# Changing a minibinder against a DUF1330 protein

The starting design is a 94-residue helical minibinder that rests its third helix against a DUF1330 domain-containing protein from Pseudomonadota. All structures and effects here are computed predictions, and real binding may differ.

Target sequence: MLKNKAAYLLFSFSQSENMKGFGTYARIADVILKKFGGELIIAGANASSISTFEGCWPAETGLSMIQFPSRQHLEDFWNCTEYQEIIEMRTNILKPNFTIGFSNK

Starting binder: SAYVRILESIASLIRFAIAEARSSGNEDLLESAQQKLAQVESSIAIGDPRNENALSIDDALYPLIVLSAKTPDPAAKAEIKRRFEEIVAEAEAN

A model of the two together, with the target as the first chain:
Amino acid sequence: MLKNKAAYLLFSFSQSENMKGFGTYARIADVILKKFGGELIIAGANASSISTFEGCWPAETGLSMIQFPSRQHLEDFWNCTEYQEIIEMRTNILKPNFTIGFSNK
Amino acid sequence: SAYVRILESIASLIRFAIAEARSSGNEDLLESAQQKLAQVESSIAIGDPRNENALSIDDALYPLIVLSAKTPDPAAKAEIKRRFEEIVAEAEAN
């Protein structure tokens, strides 16, 4: 059976003026994502580093991207109890615009 | 205090990581890291984690997660990870 291609978790969020407490979420999330082979490959690109060539990108909106070895690894990460327990630590600070997973098949 | 000593260790590691990441050419990352370093240094000067303007240890550590990911030299990346884990262990012991 052919190995699944890499999958990507792409999430966009409204930037926050108050980032107090985000470090705790980030440290815990980093440990969890590594258990599933995740690697942070875009680390919080902010609005000033985003060029809009077509379509609209909301003001003061950033994004991050994590690569996983497969779609299954990505979905197992997202659905695991450990991660689900800390989601609100993130969303209370960085309001989600969207969070999507995708792969090249 | 333990807080100040731990933040000084964090600042030292951030300086090391910035120097190692400089060859990456990622100007936005380096500028952001230098701004966070200034916040760590300000927190050291405050010296009291209860002050609303002082960073928690976890918030001071956060830039190292990003810097480690973007450090090109594998030996430097491993050193950042090793020292990061030592700081976390020290913080948890206090």

Binder D58 lies against target G23 and T24, with a hydrogen bond to T24 and a salt bridge to target R27. Binder D59 meets the target loop at K20 and G21 and hydrogen-bonds to the backbone of G21, F22 and G23. Further along the binder, Y62 covers target F22 and A26, I65 meets target A26 and D30, V66 touches target A43, and K70 hydrogen-bonds to the backbone of target I41.

Each mutant is made from, and compared with, the incumbent, the best design so far. Residues belong to the binder unless labelled as the target's.

## D to V at position 28, Y to Q at position 62

Q: Is this mutant predicted to bind more strongly?

A: No, it is predicted to bind far more weakly, with no reliable placement on the target. D28, in helix 2, only grazes target S49, whereas Y62 covers target F22 and A26. Trading that ring for a polar amide is the likelier cause, and the start remains the incumbent.

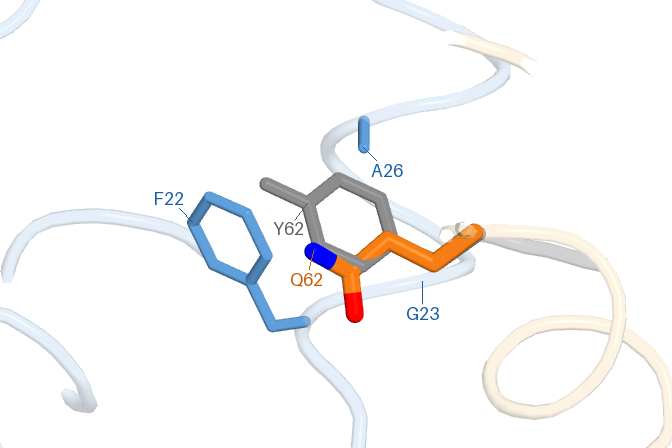
Y to Q at position 62, overlaid on the incumbent's pose, with the old side chain gray, the new orange, and target F22, G23 and A26 blue. These views use one predicted model apiece and draw its polar contacts as dashes; only those that persist from model to model count as bonds in the text.

## D to P at position 58, V to E at position 88

Q: Would this mutant be a stronger or weaker candidate?

A: Much weaker, by prediction, and its position is uncertain. Proline cannot reproduce D58's bonds to target T24 and R27 and may distort helix 3. The other change puts a charge where V88 brushes target R27, so either could contribute.

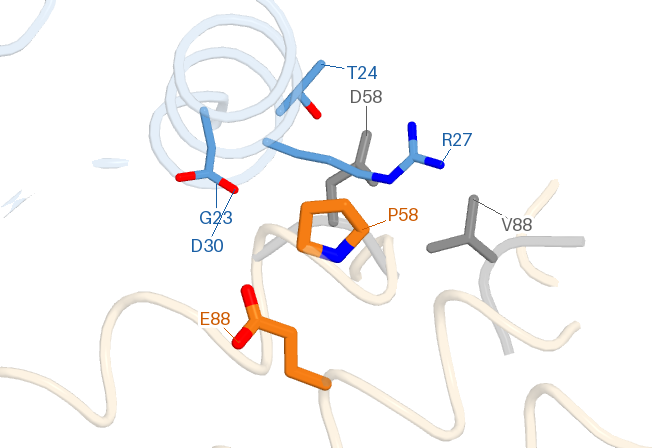
D to P at position 58 and V to E at position 88, with target G23, T24, R27 and D30.

## A to P at position 38, D to S at position 59, E to A at position 86

Q: Are these changes tolerated without loss of predicted affinity?

A: No, predicted affinity falls sharply, and no dependable complex emerges. A38 and E86 have no lasting target contacts, while D59 holds the backbone of target G21 to G23. Short, neutral serine probably holds it poorly, though proline may also disrupt helix 2.

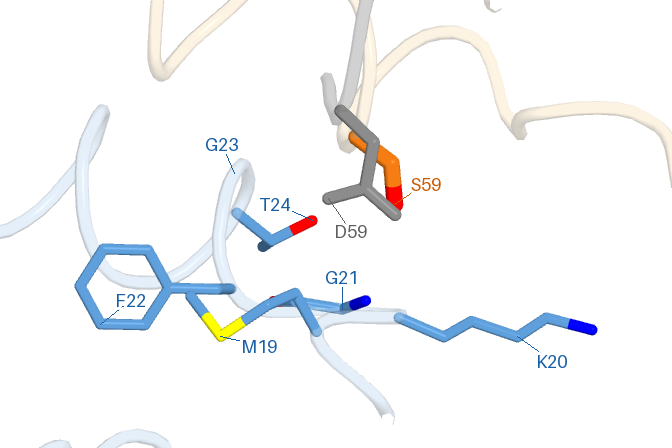
D to S at position 59, overlaid on the incumbent's pose beside target M19 through T24.

## P to L at position 72, F to Y at position 84

Q: In the model, do these changes tighten or loosen the complex?

A: They tighten the modelled complex, and this mutant becomes the incumbent. Loop position 72 makes no steady contact either way, but Y84, with its added hydroxyl, now skims target R27 and D30.

Elsewhere, D58 settles against target R27, and E85 gains a salt bridge to target K34 while nearing the like-charged target D30. Helix 4 seems to engage better, although neither change can take the credit alone.

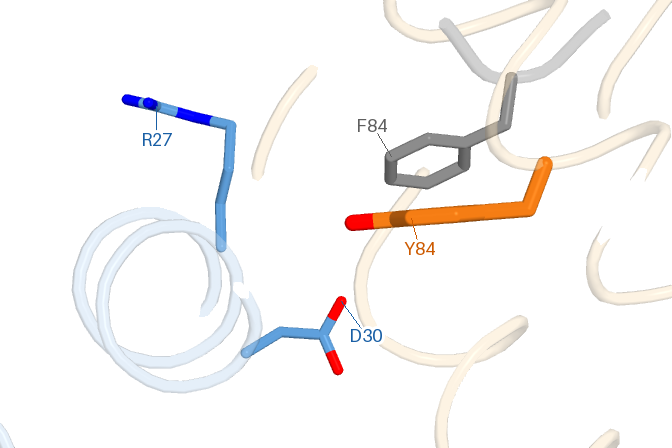
F to Y at position 84, with target R27 and D30.

## D to G at position 58, A to L at position 69

Q: Is stronger binding expected from this pair?

A: No, expected binding is much weaker, and the binder finds no convincing seat. Glycine removes the side chain that bonds to target T24 and R27, and it favors helices poorly. Leucine may also crowd target L40, against which the small A69 already fits.

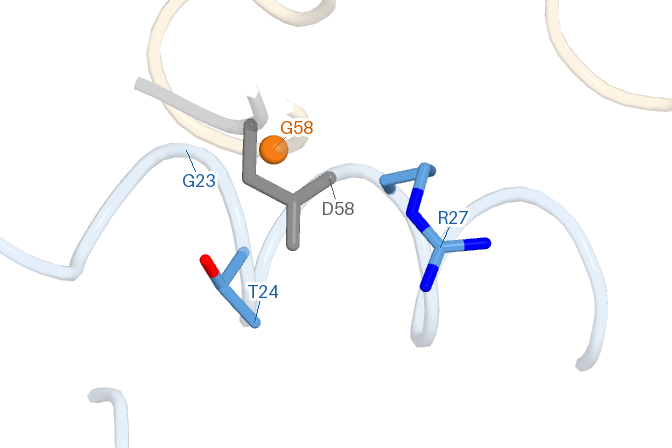
D to G at position 58, with target G23, T24 and R27.

## D to Q at position 59, I to L at position 65

Q: Does this pair make a stronger or weaker candidate?

A: A far weaker one in the model, with no trustworthy pose. Glutamine is longer than aspartate and uncharged, so it probably fits the backbone of target G21 to G23 badly. Leucine preserves I65's hydrophobic character beside target A26 and D30 and looks the milder change.

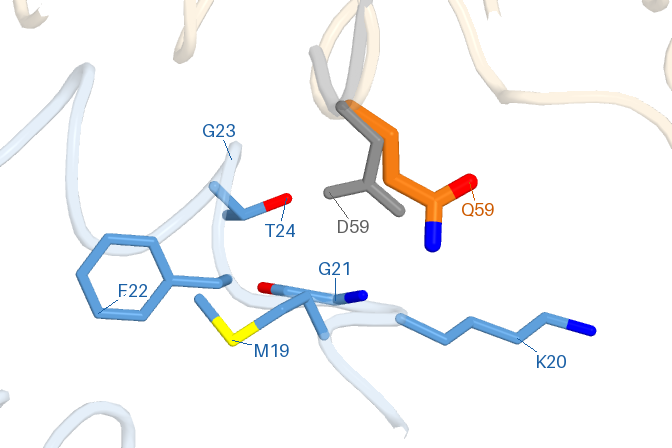
D to Q at position 59, overlaid on the incumbent's pose beside target M19 through T24.

## D to K at position 58, K to S at position 70

Q: Does predicted affinity survive these changes?

A: No, much of it is lost, and the placement becomes unreliable. Lysine puts a positive charge where D58 pairs with the positive target R27. K70 only grazes target A43 in the incumbent, making the charge reversal the main suspect.

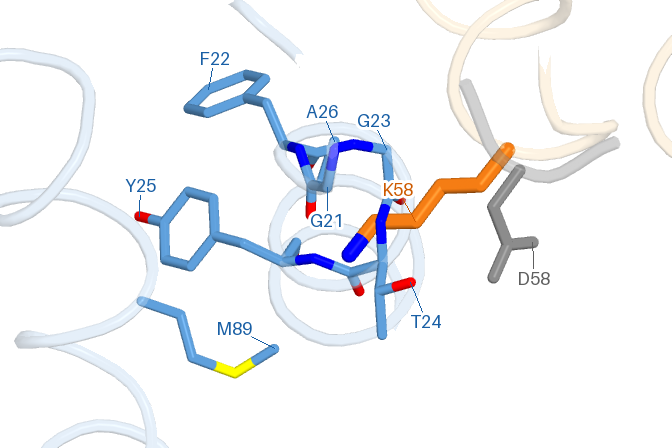
D to K at position 58, overlaid on the incumbent's pose beside target G21 through A26 and M89.

## V to K at position 4, Y to F at position 62

Q: Is the modelled complex tighter or looser with this pair?

A: It is modelled as tighter, and both changes carry forward. Position 4, in helix 1, has no steady target contact before or after. F62 keeps the ring against target F22 and A26 but drops the incumbent tyrosine's contact with target G23. This nonpolar patch may prefer a ring without a hydroxyl.

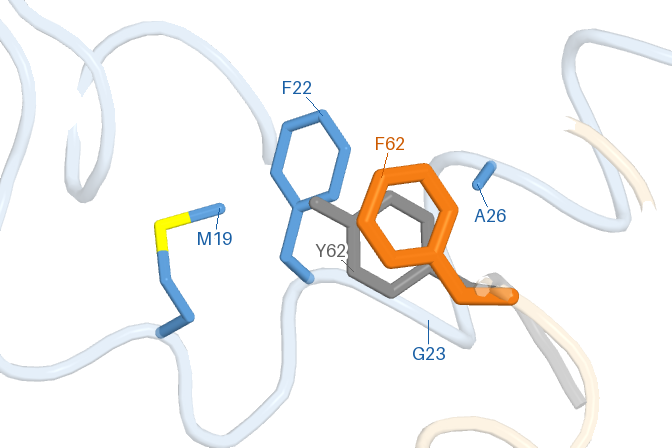
Y to F at position 62, with target M19, F22, G23 and A26.

## K to M at position 70, E to W at position 85, E to D at position 92

Q: Is this mutant predicted to bind more strongly?

A: No, predicted binding is far weaker. W85 leans on target V31 but gives up the salt bridge to target K34, probably a poor exchange. M70 loses a faint contact with target A43, while D92 brushes target R27 as E92 does.

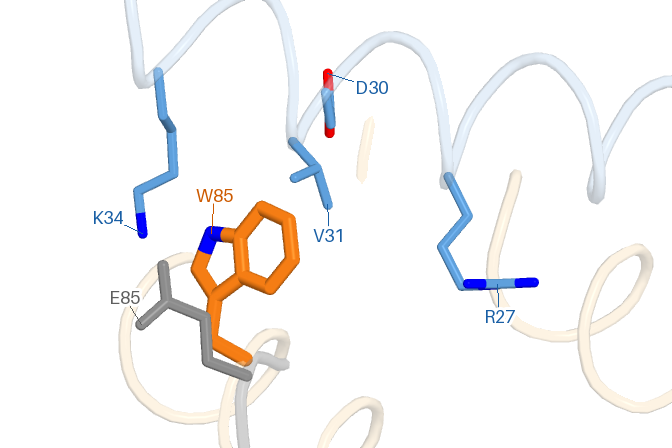
E to W at position 85, with target R27, D30, V31 and K34.

## F to Y at position 62, Y to F at position 84, V to I at position 88

Q: Would this mutant be a stronger or weaker candidate?

A: Much weaker, the model suggests. Y62 regains target G23, F84 loses its light touch on target R27 but still skims target D30, and the larger I88 presses against target R27. Undoing both earlier aromatic changes may be responsible, though isoleucine could contribute. Added contact does not guarantee improvement.

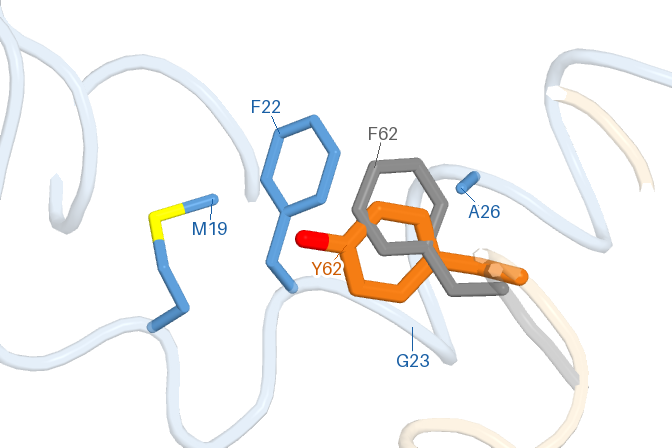
F to Y at position 62, with target M19, F22, G23 and A26.

## F to Y at position 62, K to D at position 81

Q: Is this pair tolerated without loss of predicted affinity?

A: No, predicted affinity drops. Y62 again reaches target G23, and D81 loses the salt bridge that K81 makes with target E39. An acid cannot pair with that glutamate as lysine does, but the restored hydroxyl may share the blame.

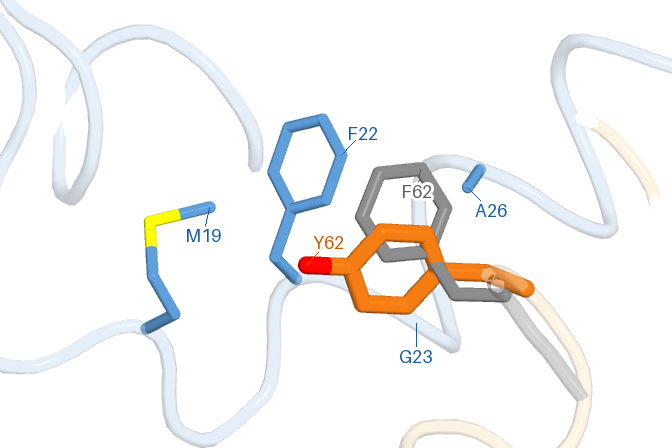
F to Y at position 62, beside target M19, F22, G23 and A26.

## D to S at position 58, A to I at position 69, Y to R at position 84

Q: Do these changes tighten or loosen the computed complex?

A: They loosen it greatly, leaving no credible pose. Serine cannot keep D58's salt bridge to target R27, isoleucine adds bulk against target L40, and R84 may repel target R27. Any of these could matter.

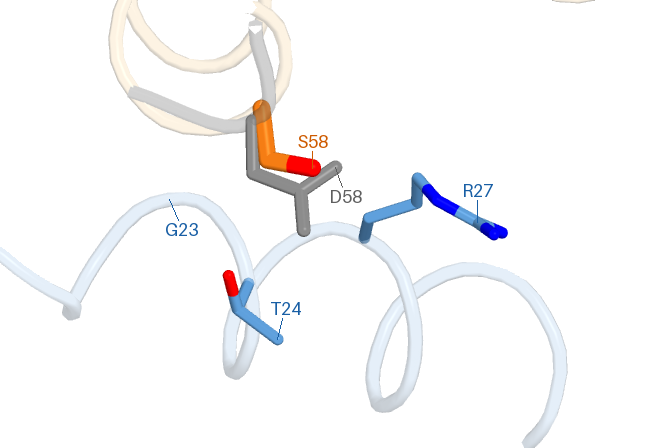
D to S at position 58, with target G23, T24 and R27.

## D to Q at position 58, I to T at position 65

Q: Is this mutant expected to bind more strongly?

A: No, it is expected to bind much more weakly, and its docking is unresolved. Glutamine can hydrogen-bond but lacks the charge that pairs D58 with target R27. Threonine offers less hydrophobic surface than I65 lays on target A26 and D30, plausibly compounding the loss.

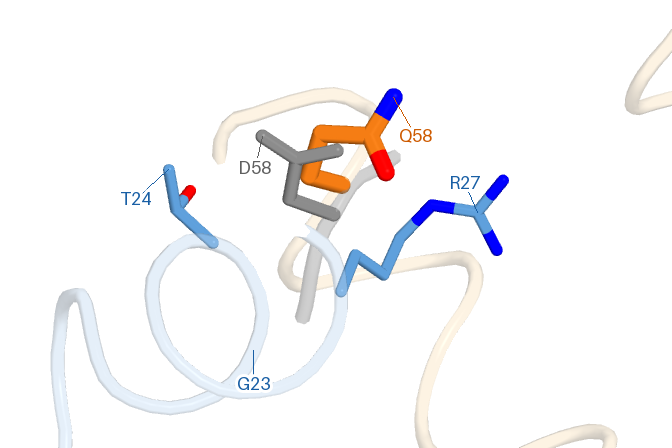
D to Q at position 58, with target G23, T24 and R27.

## D to I at position 58, A to I at position 69

Q: Do these isoleucines make a stronger or weaker candidate?

A: Far weaker, by prediction, with no settled binding position. I58 can form neither aspartate's hydrogen bond to target T24 nor its salt bridge to target R27. I69 may also be too large beside target L40.

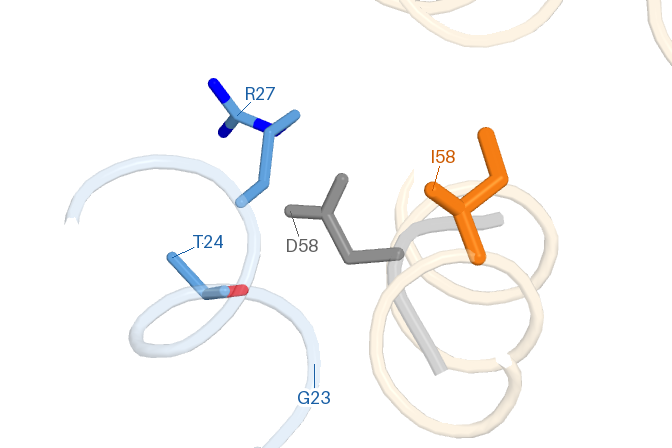
D to I at position 58, overlaid on the incumbent's pose beside target G23, T24 and R27.

## F to Y at position 62, K to E at position 81

Q: Is computed affinity preserved with this pair?

A: No, computed affinity declines. Y62 adds contact with target G23, while E81 forfeits the bridge to target E39. Glutamate fares like the shorter aspartate, consistent with a charge mismatch, although both acids come with Y62.

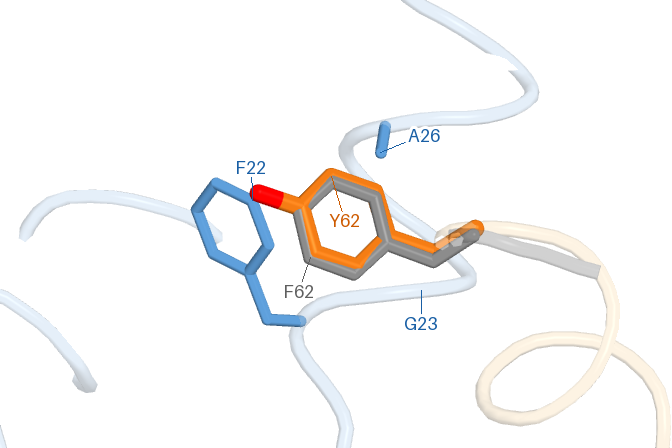
F to Y at position 62, with target F22, G23 and A26.

## Q to K at position 35, K to F at position 36, S to P at position 56

Q: Does the modelled complex tighten or loosen?

A: It loosens in the model. Positions 35 and 36 have no steady target contact before or after. P56 gains contact with target K20, but I65 loses target A26. A stiffer loop at position 56 might shift helix 3, though the contacts do not establish the cause.

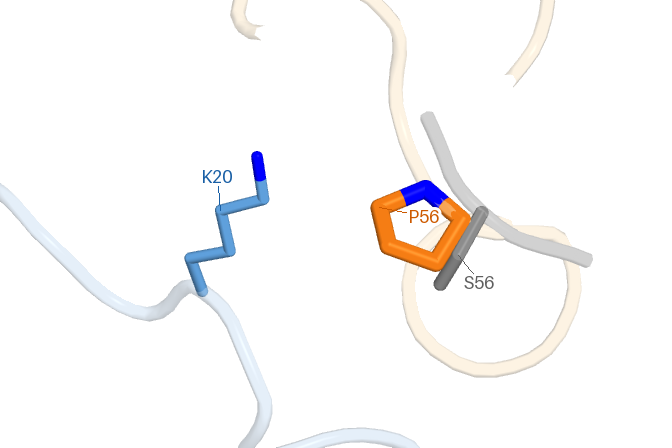
S to P at position 56, with target K20.

## F to L at position 62, K to L at position 81

Q: Are these leucines predicted to strengthen binding?

A: No, predicted binding weakens greatly, and the binder cannot be placed reliably. L62 lacks the flat ring that covers target F22 and A26, and L81 has no charge to pair with target E39. Hydrophobicity alone seems insufficient at one or both sites.

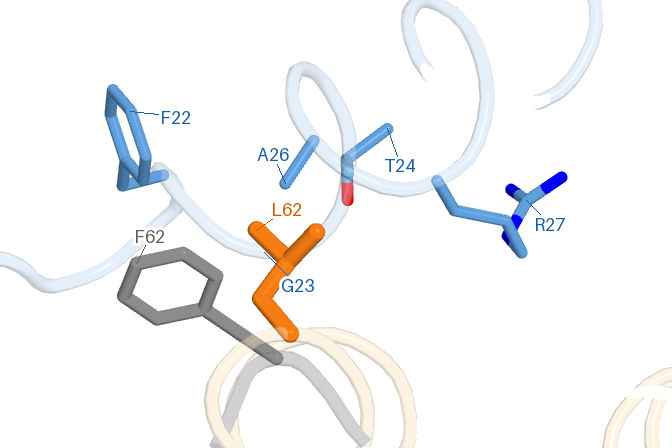
F to L at position 62, overlaid on the incumbent's pose beside target F22, G23, T24, A26 and R27.

## K to S at position 36, I to L at position 65, E to M at position 92

Q: Would this mutant be a stronger or weaker candidate?

A: Stronger, by prediction, and it becomes the incumbent. Position 36 still has no steady contact, and L65 retains target A26 and D30. M92 lies against target R27, which E92 only brushes, perhaps because flexible methionine suits arginine's hydrocarbon stem. No change is isolated, but leucine's acceptance here points to Q59 as the trouble in the earlier L65 mutant.

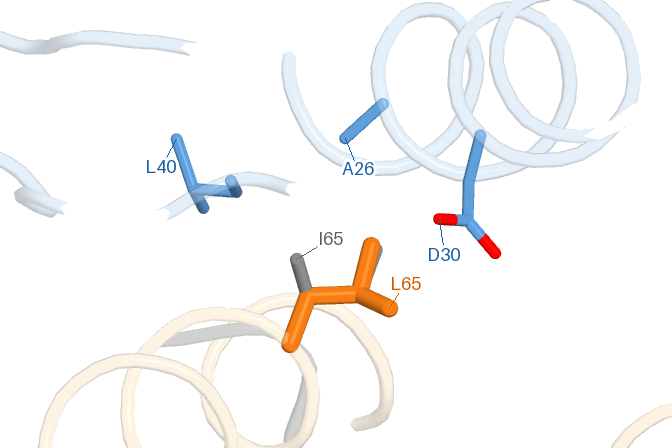
I to L at position 65, with target A26, D30 and L40.

## What the target wants

This last incumbent is the best design overall and is predicted to bind far better than the start. It carries K4, S36, F62, L65, L72, Y84 and M92.

Final binder: SAYKRILESIASLIRFAIAEARSSGNEDLLESAQQSLAQVESSIAIGDPRNENALSIDDALFPLLVLSAKTLDPAAKAEIKRRYEEIVAEAMAN

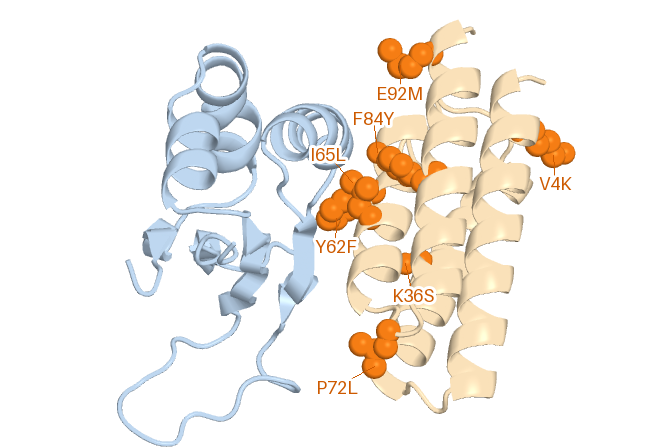
The final complex, with the target pale blue, the binder pale orange, and side chains that differ from the start as orange spheres.

The predictions favor a helix 3 anchored by aspartates: D58 for target T24 and R27, and D59 for the backbone of target G21 and G23. Every mutant replacing either fares far worse, though always alongside other changes. Beyond them, the favored face is nonpolar, with aromatic F62 on target F22 and A26, aliphatic L65 on target A26 and D30, V66 on target A43, and small A69 beside target L40.

On helix 4, the predictions favor complementary charges, K81 for target E39 and E85 for target K34, with Y84 retained and V88 and M92 against target R27. They argue against replacing the anchoring aspartates, removing the ring at position 62 or breaking these salt bridges. Bulk at position 69 is also suspect, though it is only ever tried together with the loss of D58.